# Mutating a nanobody against a Sharpea GNAT-family protein

The target is a predicted GNAT-family N-acyltransferase from Sharpea, possibly just one domain of it.

Target sequence: MIKEIEYNQEVHDLVLEVFEACIAKDYSMAGQAYFKTVLEEYDYLNSHHVFYGLFEKDKLVGVIGYQDDVITFFYVRKDFQKKGYGRQLIAYVLKKMKGEYVYVDASPYALAIYEHLGFKKMEEMKTVDGIKTISMVYGGER

Starting nanobody (numbered sequentially, not by an antibody scheme): QVQLQESGGGLVQAGGSLRLSCAASGNSFYLIRLGWYRQAPGKEREFVAAIRVGGITDYADSVKGRFTISRDNAKNTVYLQMNSLKPEDTAVYYCASGLGRYWGQGTQVTVSS

The two are predicted to dock like this:
């Protein structure tokens, strides 16, 4: 079940766990420290982002967040990956987001999922300050 | 995914004051840390000051006690109050976000002796 949620300690812990297990290797030490600083700003994140959680038997197993036309958070617990939950989360928020185009800075962790759902690369994969991402876009047909 | 627009630059006499503003918009992930850098002609860009959403500030030694950084988190606007300006402060001042991922176009500050 997917529902709107608040960014709280449970969400923070899920995001950090997935980051450490799946994403941190693409970040420098400074990039990791910055990312972790972002995760501590609960009030600021809630005031600027809309969050949705995916629940399996009342357990939070995935989270997605967006701000305006940009997907800004996308994390699924490692034990629940490759079971279609990530695709469910992305498809869900794409129906909610009002813009003609939807954007994301995709890490290697999520690139294939976004491509499968019709996101297109806007540029080559790049590393800036030890953070490896590629900007992607969805839309034009919606 | 981030736009940064500086304003408030200009010409000022030594000992004078100026207040710079930077309006930031876009992906707030990159707006947790906002700051100012400056570049004088023929010199490398140097750090001036930075502030995090939580209010933690950092200053270059050359501006401590003279410059004050602040921010309005609701507007994602950062301010640099520059007092006791010296000719050595003459530079283009750039607003920057994150770890330097996004930069504004810059605003000129000129301090005459």
């Amino acid at each position: 079940m997917i529902k709107e949620i608040e960014y709280n300690q449970e969400v923070h812990d899920l995001v950090l766990e997935v980051f450490e297990a799946c994403i941190a290797k693409d970040y420098s030490m400074a990039g990791q420290a910055y990312f972790k600083t972002v995760l501590e700003e609960y009030d600021y994140l809630n005031s600027h982002h809309v969050f949705y959680g995916l629940f399996e038997k009342d357990k939070l197993v995935g989270v997605i967040g967006y701000q305006d036309d940009v997907i800004t958070f996308f994390y699924v617990r490692k034990d629940f990956q490759k079971k279609g939950y990530g695709r469910q989360l992305i498809a869900y928020v794409l129906k909610k987001m009002k813009g003609e185009y939807v954007y994301v800075d995709a890490s290697p962790y999520a690139l294939a999922i976004y491509e499968h759902l019709g996101f297109k690369k806007m540029e080559e994969m790049k590393t800036v300050d030890g953070i490896k991402t590629i900007s992607m876009v969805y839309g034009g047909e919606r | 995914q981030v736009q940064l627009q500086e304003s408030g630059g200009g010409l000022v006499q030594a000992g004078g004051s100026l207040r710079l503003s930077c309006a930031a918009s876009g992906n707030s992930f990159y707006l947790i840390r906002l700051g100012w850098y400056r570049q004088a002609p023929g010199k490398e860009r140097e750090f001036v000051a930075a502030i995090r959403v939580g209010g933690i500030t950092d200053y270059a030694d050359s501006v401590k006690g003279r410059f004050t950084i602040s921010r309005d988190n609701a507007k994602n606007t950062v301010y640099l109050q520059m007092n006791s300006l010296k000719p050595e402060d003459t530079a283009v001042y750039y607003c920057a976000s994150g770890l330097g991922r996004y930069w504004g176009q810059g605003t000129q500050v000129t301090v005459s002796s």

Every structure and outcome here was computed rather than measured, so effects on binding are only plausible guesses.

## 1. Ser28Lys + Phe29Leu

This CDR1 pair ranked far worse than the starting design, with no reliable binding pose. Ser28 had nestled against the target's Tyr44 and His48 and hydrogen-bonded to its His49 and Gln67, while Phe29 lay against its Tyr34, Phe35 and Val38. A long lysine may not fit the serine's niche, though the leucine could share the blame.

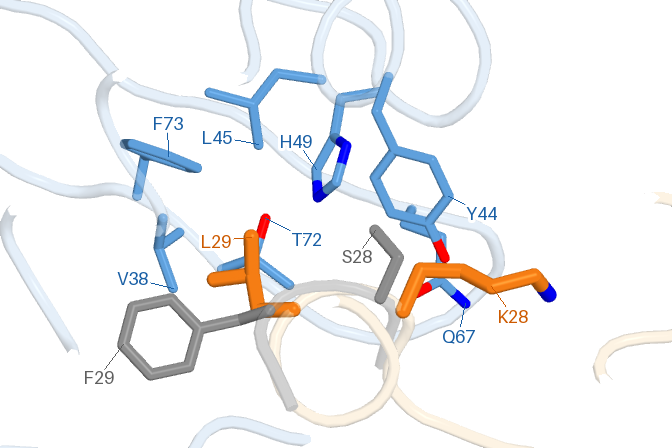
Ser28Lys + Phe29Leu near target Tyr44, His49 and Phe73, with old side chains gray, new ones orange and target residues blue. In every panel, a dashed line is a polar contact in that particular model; a bond that most other predictions lack is treated as absent in the text.

## 2. Phe29Asn

The modelled interface improved, making Phe29Asn the incumbent. Asn29 kept the backbone hydrogen bond to target Tyr34 and the contact with Val38, gave up packing on Tyr34 and Phe35, and met Phe73. It also hydrogen-bonded to the target's His49 and Thr72 backbone. This partly greasy site evidently offers polar partners that an amide can use and a phenyl ring cannot.

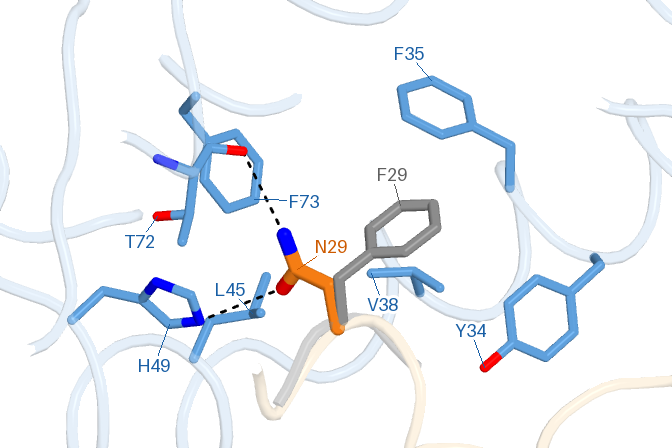
Phe29Asn among target Tyr34, Val38, His49, Thr72 and Phe73.

## 3. Gly100His

Gly100His, in CDR3, ranked level with the incumbent and was not kept. Histidine retained the glycine's backbone hydrogen bond to target Asp129 and added packing and a side-chain bond there. However, the binder's Leu99 lost its own backbone bond to that aspartate, so the changes may have cancelled out.

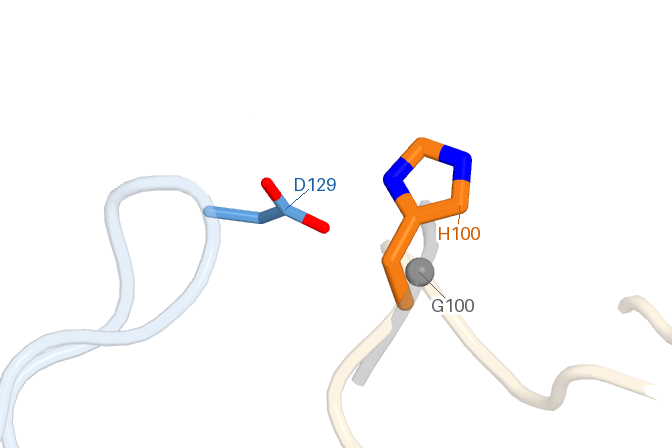
Gly100His beside target Asp129.

## 4. Arg33Ile + Val53Lys

The mutant underperformed badly in silico and could not be placed with confidence. Arg33 in CDR1 had only grazed target Tyr34, whereas Val53 in CDR2 had rested on target Glu41 and Tyr44. Lysine might seem a natural partner for that glutamate, but it replaces a compact hydrophobic group with a long, flexible one. Either mutation could have been responsible.

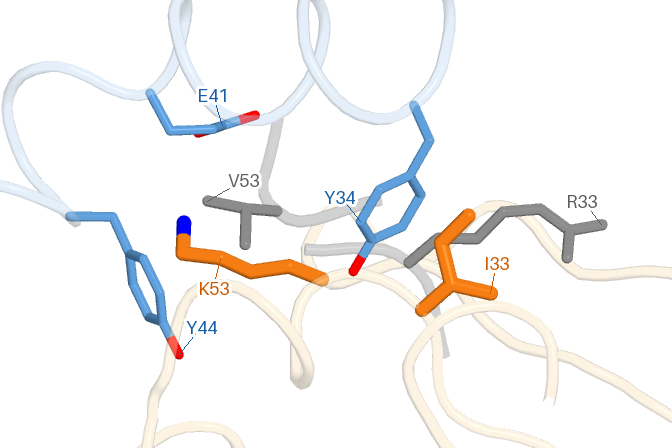
Arg33Ile + Val53Lys with target Tyr34, Glu41 and Tyr44.

## 5. Ile32Val + Gly98Ala

Together these outperformed the incumbent in silico, and both were carried forward. In CDR1, Val32 no longer reached target Glu41 but kept the isoleucine's backbone bond to Tyr34 and its packing on Tyr34, Val38 and Tyr44. In CDR3, Ala98 settled against target Tyr34, which glycine had scarcely reached. A snugger fit around that ring is plausible, although neither mutation was tested alone.

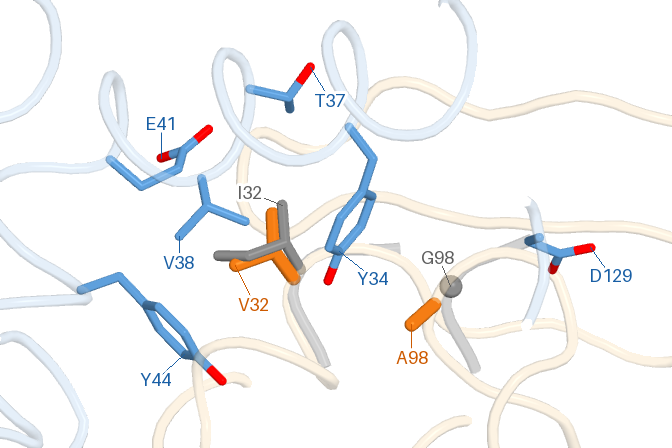
Ile32Val + Gly98Ala with target Tyr34, Val38, Glu41, Tyr44 and Asp129.

## 6. Arg101Tyr

The ranking was essentially unchanged, so the incumbent stayed. Arg101 in CDR3 had formed a salt bridge with target Asp105 in the starting model, but by now it simply leaned on Val128. Tyrosine extended that packing to the target's Lys126 and Ile131 and hydrogen-bonded to Thr133. The extra contacts brought no predicted benefit, though arginine was clearly replaceable.

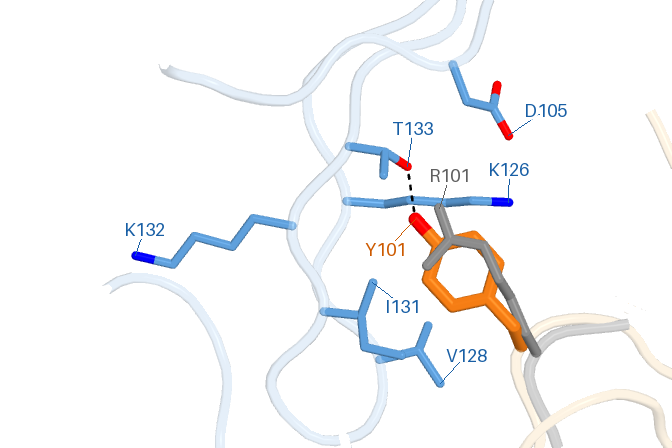
Arg101Tyr near target Lys126, Val128, Ile131 and Thr133.

## 7. Asn29Phe + Ala98Tyr

With these mutations the modelled interface deteriorated. Phe29 recovered its old hydrophobic contacts but forfeited the hydrogen bonds to the target's His49 and Thr72 backbone, and binder Ser28 lost a backbone bond to target Tyr44. Tyr98, for all its size, merely packed on target Tyr34 as alanine had. Mutant 2 makes the reversion at 29 the likelier cause, without clearing the tyrosine.

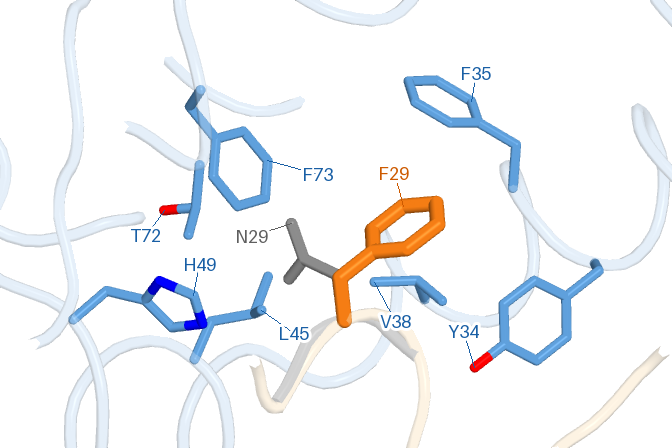
Asn29Phe among target Tyr34, Phe35, Val38, His49 and Thr72.

## 8. Tyr30Leu

Tyr30Leu ranked worse. The CDR1 tyrosine had hydrogen-bonded to target Asp105, while leucine only brushed target Tyr34, and binder Ala98 also lost its packing on that ring. Leucine has neither the reach nor a hydroxyl to offer a carboxylate, which probably explains the drop.

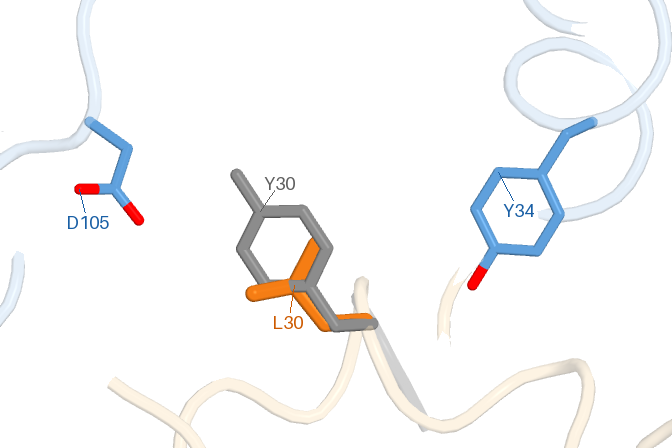
Tyr30Leu with target Tyr34 and Asp105.

## 9. Ser28Arg + Arg101Pro

This combination ranked far below the incumbent and yielded no trustworthy pose. Ser28 had been hydrogen-bonded to the target's Tyr44, His49 and Gln67, whereas Arg101 had only packed on its Val128. As in mutant 1, a long cationic residue at 28 accompanied a collapse, suggesting that space there is tight. Proline could also have distorted CDR3.

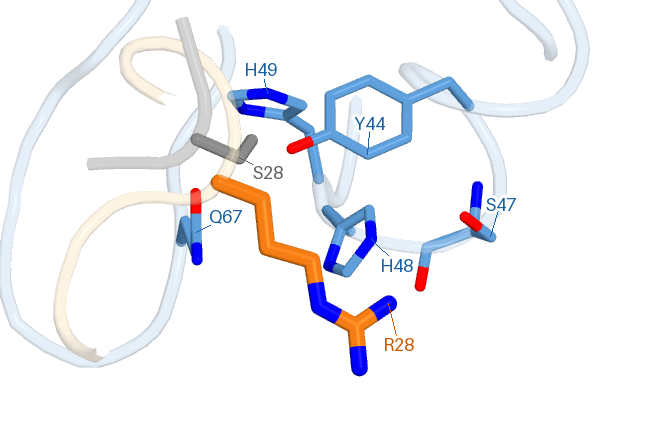
Ser28Arg, laid onto the earlier design's pose, near target Tyr44, His48, His49 and Gln67.

## 10. Tyr30Gln + Leu31Pro

The pair underperformed by a wide margin in silico, and its placement was uncertain. Glutamine replaced the tyrosine that bonded to target Asp105, and proline replaced a leucine that just skimmed target Tyr34 and Tyr44. Proline restricts the backbone, so it may have bent CDR1 out of shape, but its effect cannot be separated from losing Tyr30.

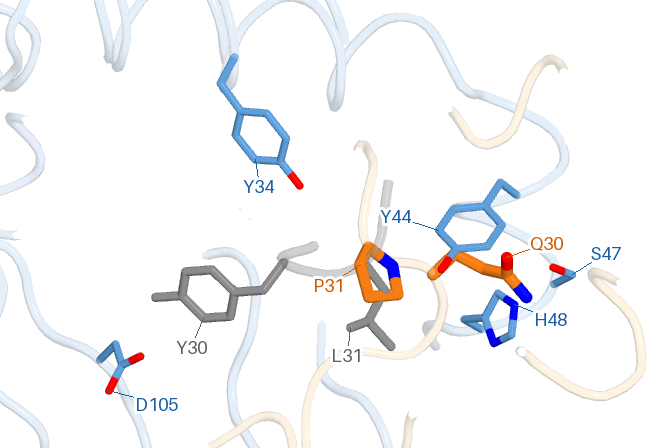
Tyr30Gln + Leu31Pro, laid onto the earlier design's pose, near target Tyr34, Tyr44 and Asp105.

## 11. Leu31Phe

Leu31Phe ranked better and became the incumbent. Like leucine, phenylalanine made only glancing contact with target Tyr34 and Tyr44, so the contacts do not explain the gain. The ring might help support the shape of CDR1.

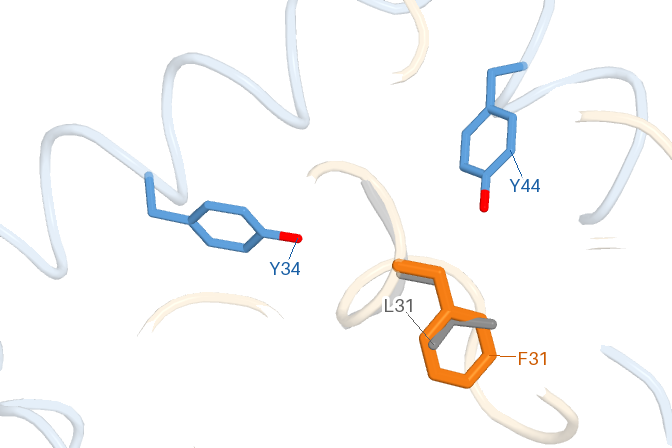
Leu31Phe near target Tyr34 and Tyr44.

## 12. Asn27His + Phe31Met

Here the modelled interface deteriorated sharply. His27 packed on target Thr72 as asparagine had, and Met31 stayed as peripheral as phenylalanine. The losses appeared in their CDR1 neighbours: Ser28 gave up its backbone bond to target Tyr44, and Asn29 its bond to the target's Thr72 backbone. One or both mutations may have nudged the loop out of position.

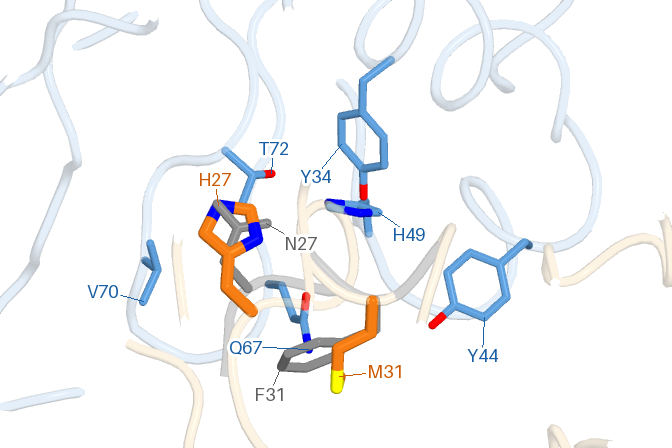
Asn27His + Phe31Met with target Tyr34, Tyr44, His49 and Thr72.

## 13. Ala98Arg

Ala98Arg underperformed the incumbent in silico. Arginine packed on target Tyr34, just as alanine had, and found no partner for its charge. An unpaired charge at an interface can be costly, particularly with another, the binder's Arg101, in the same loop.

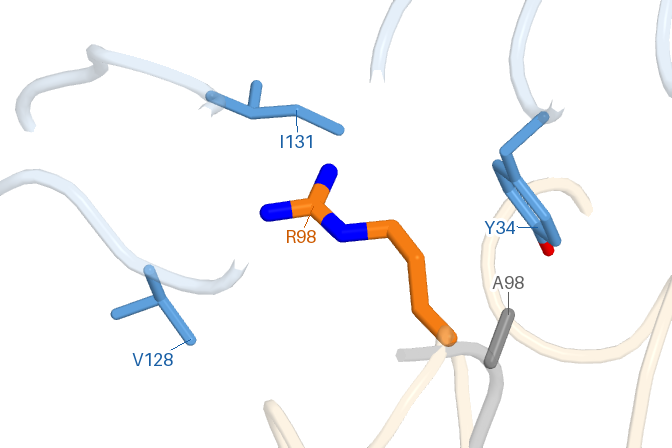
Ala98Arg near target Tyr34, Val128 and Ile131.

## 14. Ala98Arg + Arg101Ala

The double mutant ranked better, and both mutations entered the incumbent. Arg98 kept alanine's contact with target Tyr34, but now also packed on Asp129 and Ile131, formed a salt bridge with Asp129 and hydrogen-bonded to the Val128 backbone. Ala101 retained a backbone bond to target Asp129 while surrendering the old arginine's contacts with Val128 and Thr133. Binder Tyr102 came to rest on target Val128, and binder Leu99 regained its backbone bond to Asp129.

Compared with mutant 13, this suggests that removing Arg101 cleared room, or relieved repulsion, so that Arg98 could engage the target. Arg101Ala was not tested alone.

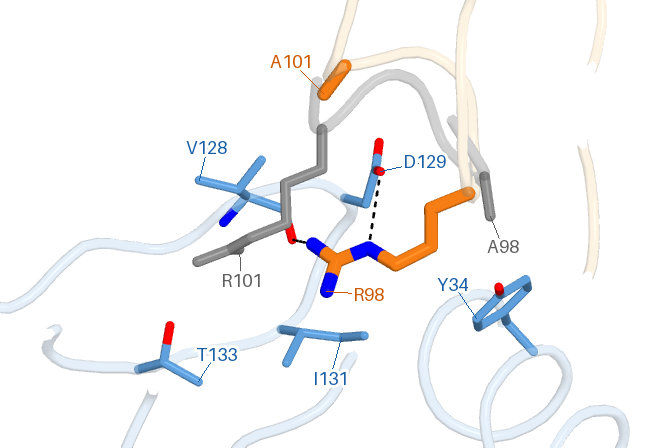
Ala98Arg + Arg101Ala with target Tyr34, Val128, Asp129, Ile131 and Thr133.

## 15. Arg52Asn + Val53Ile

These CDR2 mutations ranked much worse and left no dependable pose. Arg52 had been in marginal contact with target Thr37, and Val53 had packed on target Glu41 and Tyr44. Even an extra methyl group may be too much at 53, or Arg52 may matter to the nanobody's own structure. The old contacts cannot settle it.

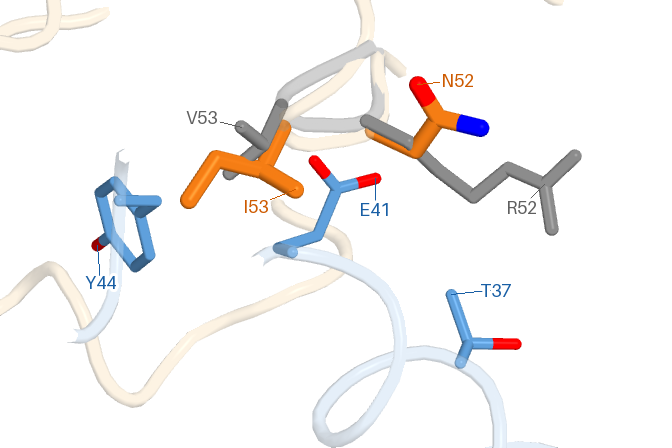
Arg52Asn + Val53Ile, laid onto the earlier design's pose, near target Thr37, Glu41 and Tyr44.

## 16. Phe31Leu + Leu99Ile

The modelled interface deteriorated, and the incumbent stood. Ile99 preserved leucine's packing on the target's Ala30, Tyr34 and Asp129, along with the backbone bond to Asp129. Leu31 remained peripheral, while the binder's framework residue Asn73 lost contact with target Tyr44. Undoing the gain of mutant 11 is a likely cause, though isoleucine may have contributed.

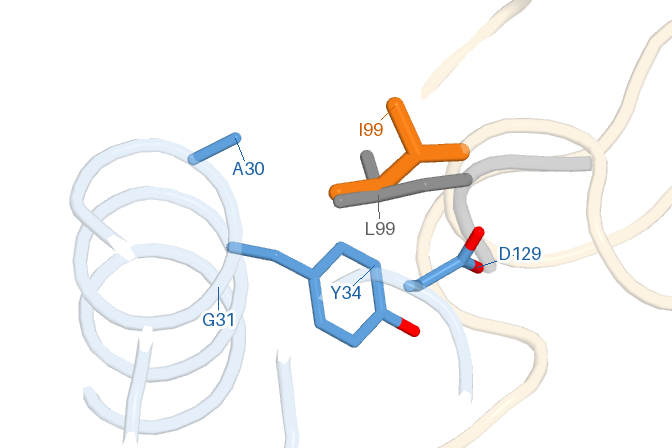
Leu99Ile beside target Ala30, Gly31, Tyr34 and Asp129.

## The best design and what this target wants

Mutant 14 was the overall best, ranking far above the start with a confidently predicted interface. Relative to the starting nanobody, it carried Phe29Asn + Leu31Phe + Ile32Val + Gly98Arg + Arg101Ala.

Final sequence: QVQLQESGGGLVQAGGSLRLSCAASGNSNYFVRLGWYRQAPGKEREFVAAIRVGGITDYADSVKGRFTISRDNAKNTVYLQMNSLKPEDTAVYYCASRLGAYWGQGTQVTVSS

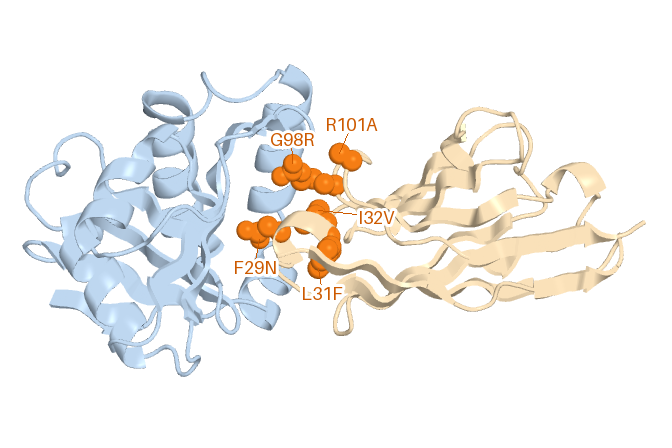
The whole final complex, with the target pale blue, the binder pale orange and side chains that differ from the start as orange spheres.

The predictions favored a CDR1 anchored by hydrogen bonds: a small Ser28 against the target's His49 and Gln67, Asn29 reaching its His49 and Thr72 backbone, and Tyr30 reaching its Asp105. Phenylalanine was preferred at binder position 31 despite little direct contact. Compact hydrophobic residues, binder Val32 and Val53, covered the target's helical surface around Tyr34, Val38 and Tyr44, with framework Asn73 and Asn76 also meeting Tyr44.

In CDR3, the models favored Leu99 against target Ala30 and Tyr34, backbone bonds to target Asp129, and Arg98 paired with that aspartate. The arginine paid off alongside a small Ala101, but not alongside Arg101.

The predictions argued against phenylalanine at binder position 29, leucine at 30, and keeping arginines at both 98 and 101. Long cationic residues at 28, prolines at 31 or 101, histidine at 27 with methionine at 31, and changes at 33, 52 or 53 also look risky, although each appeared only in double mutants.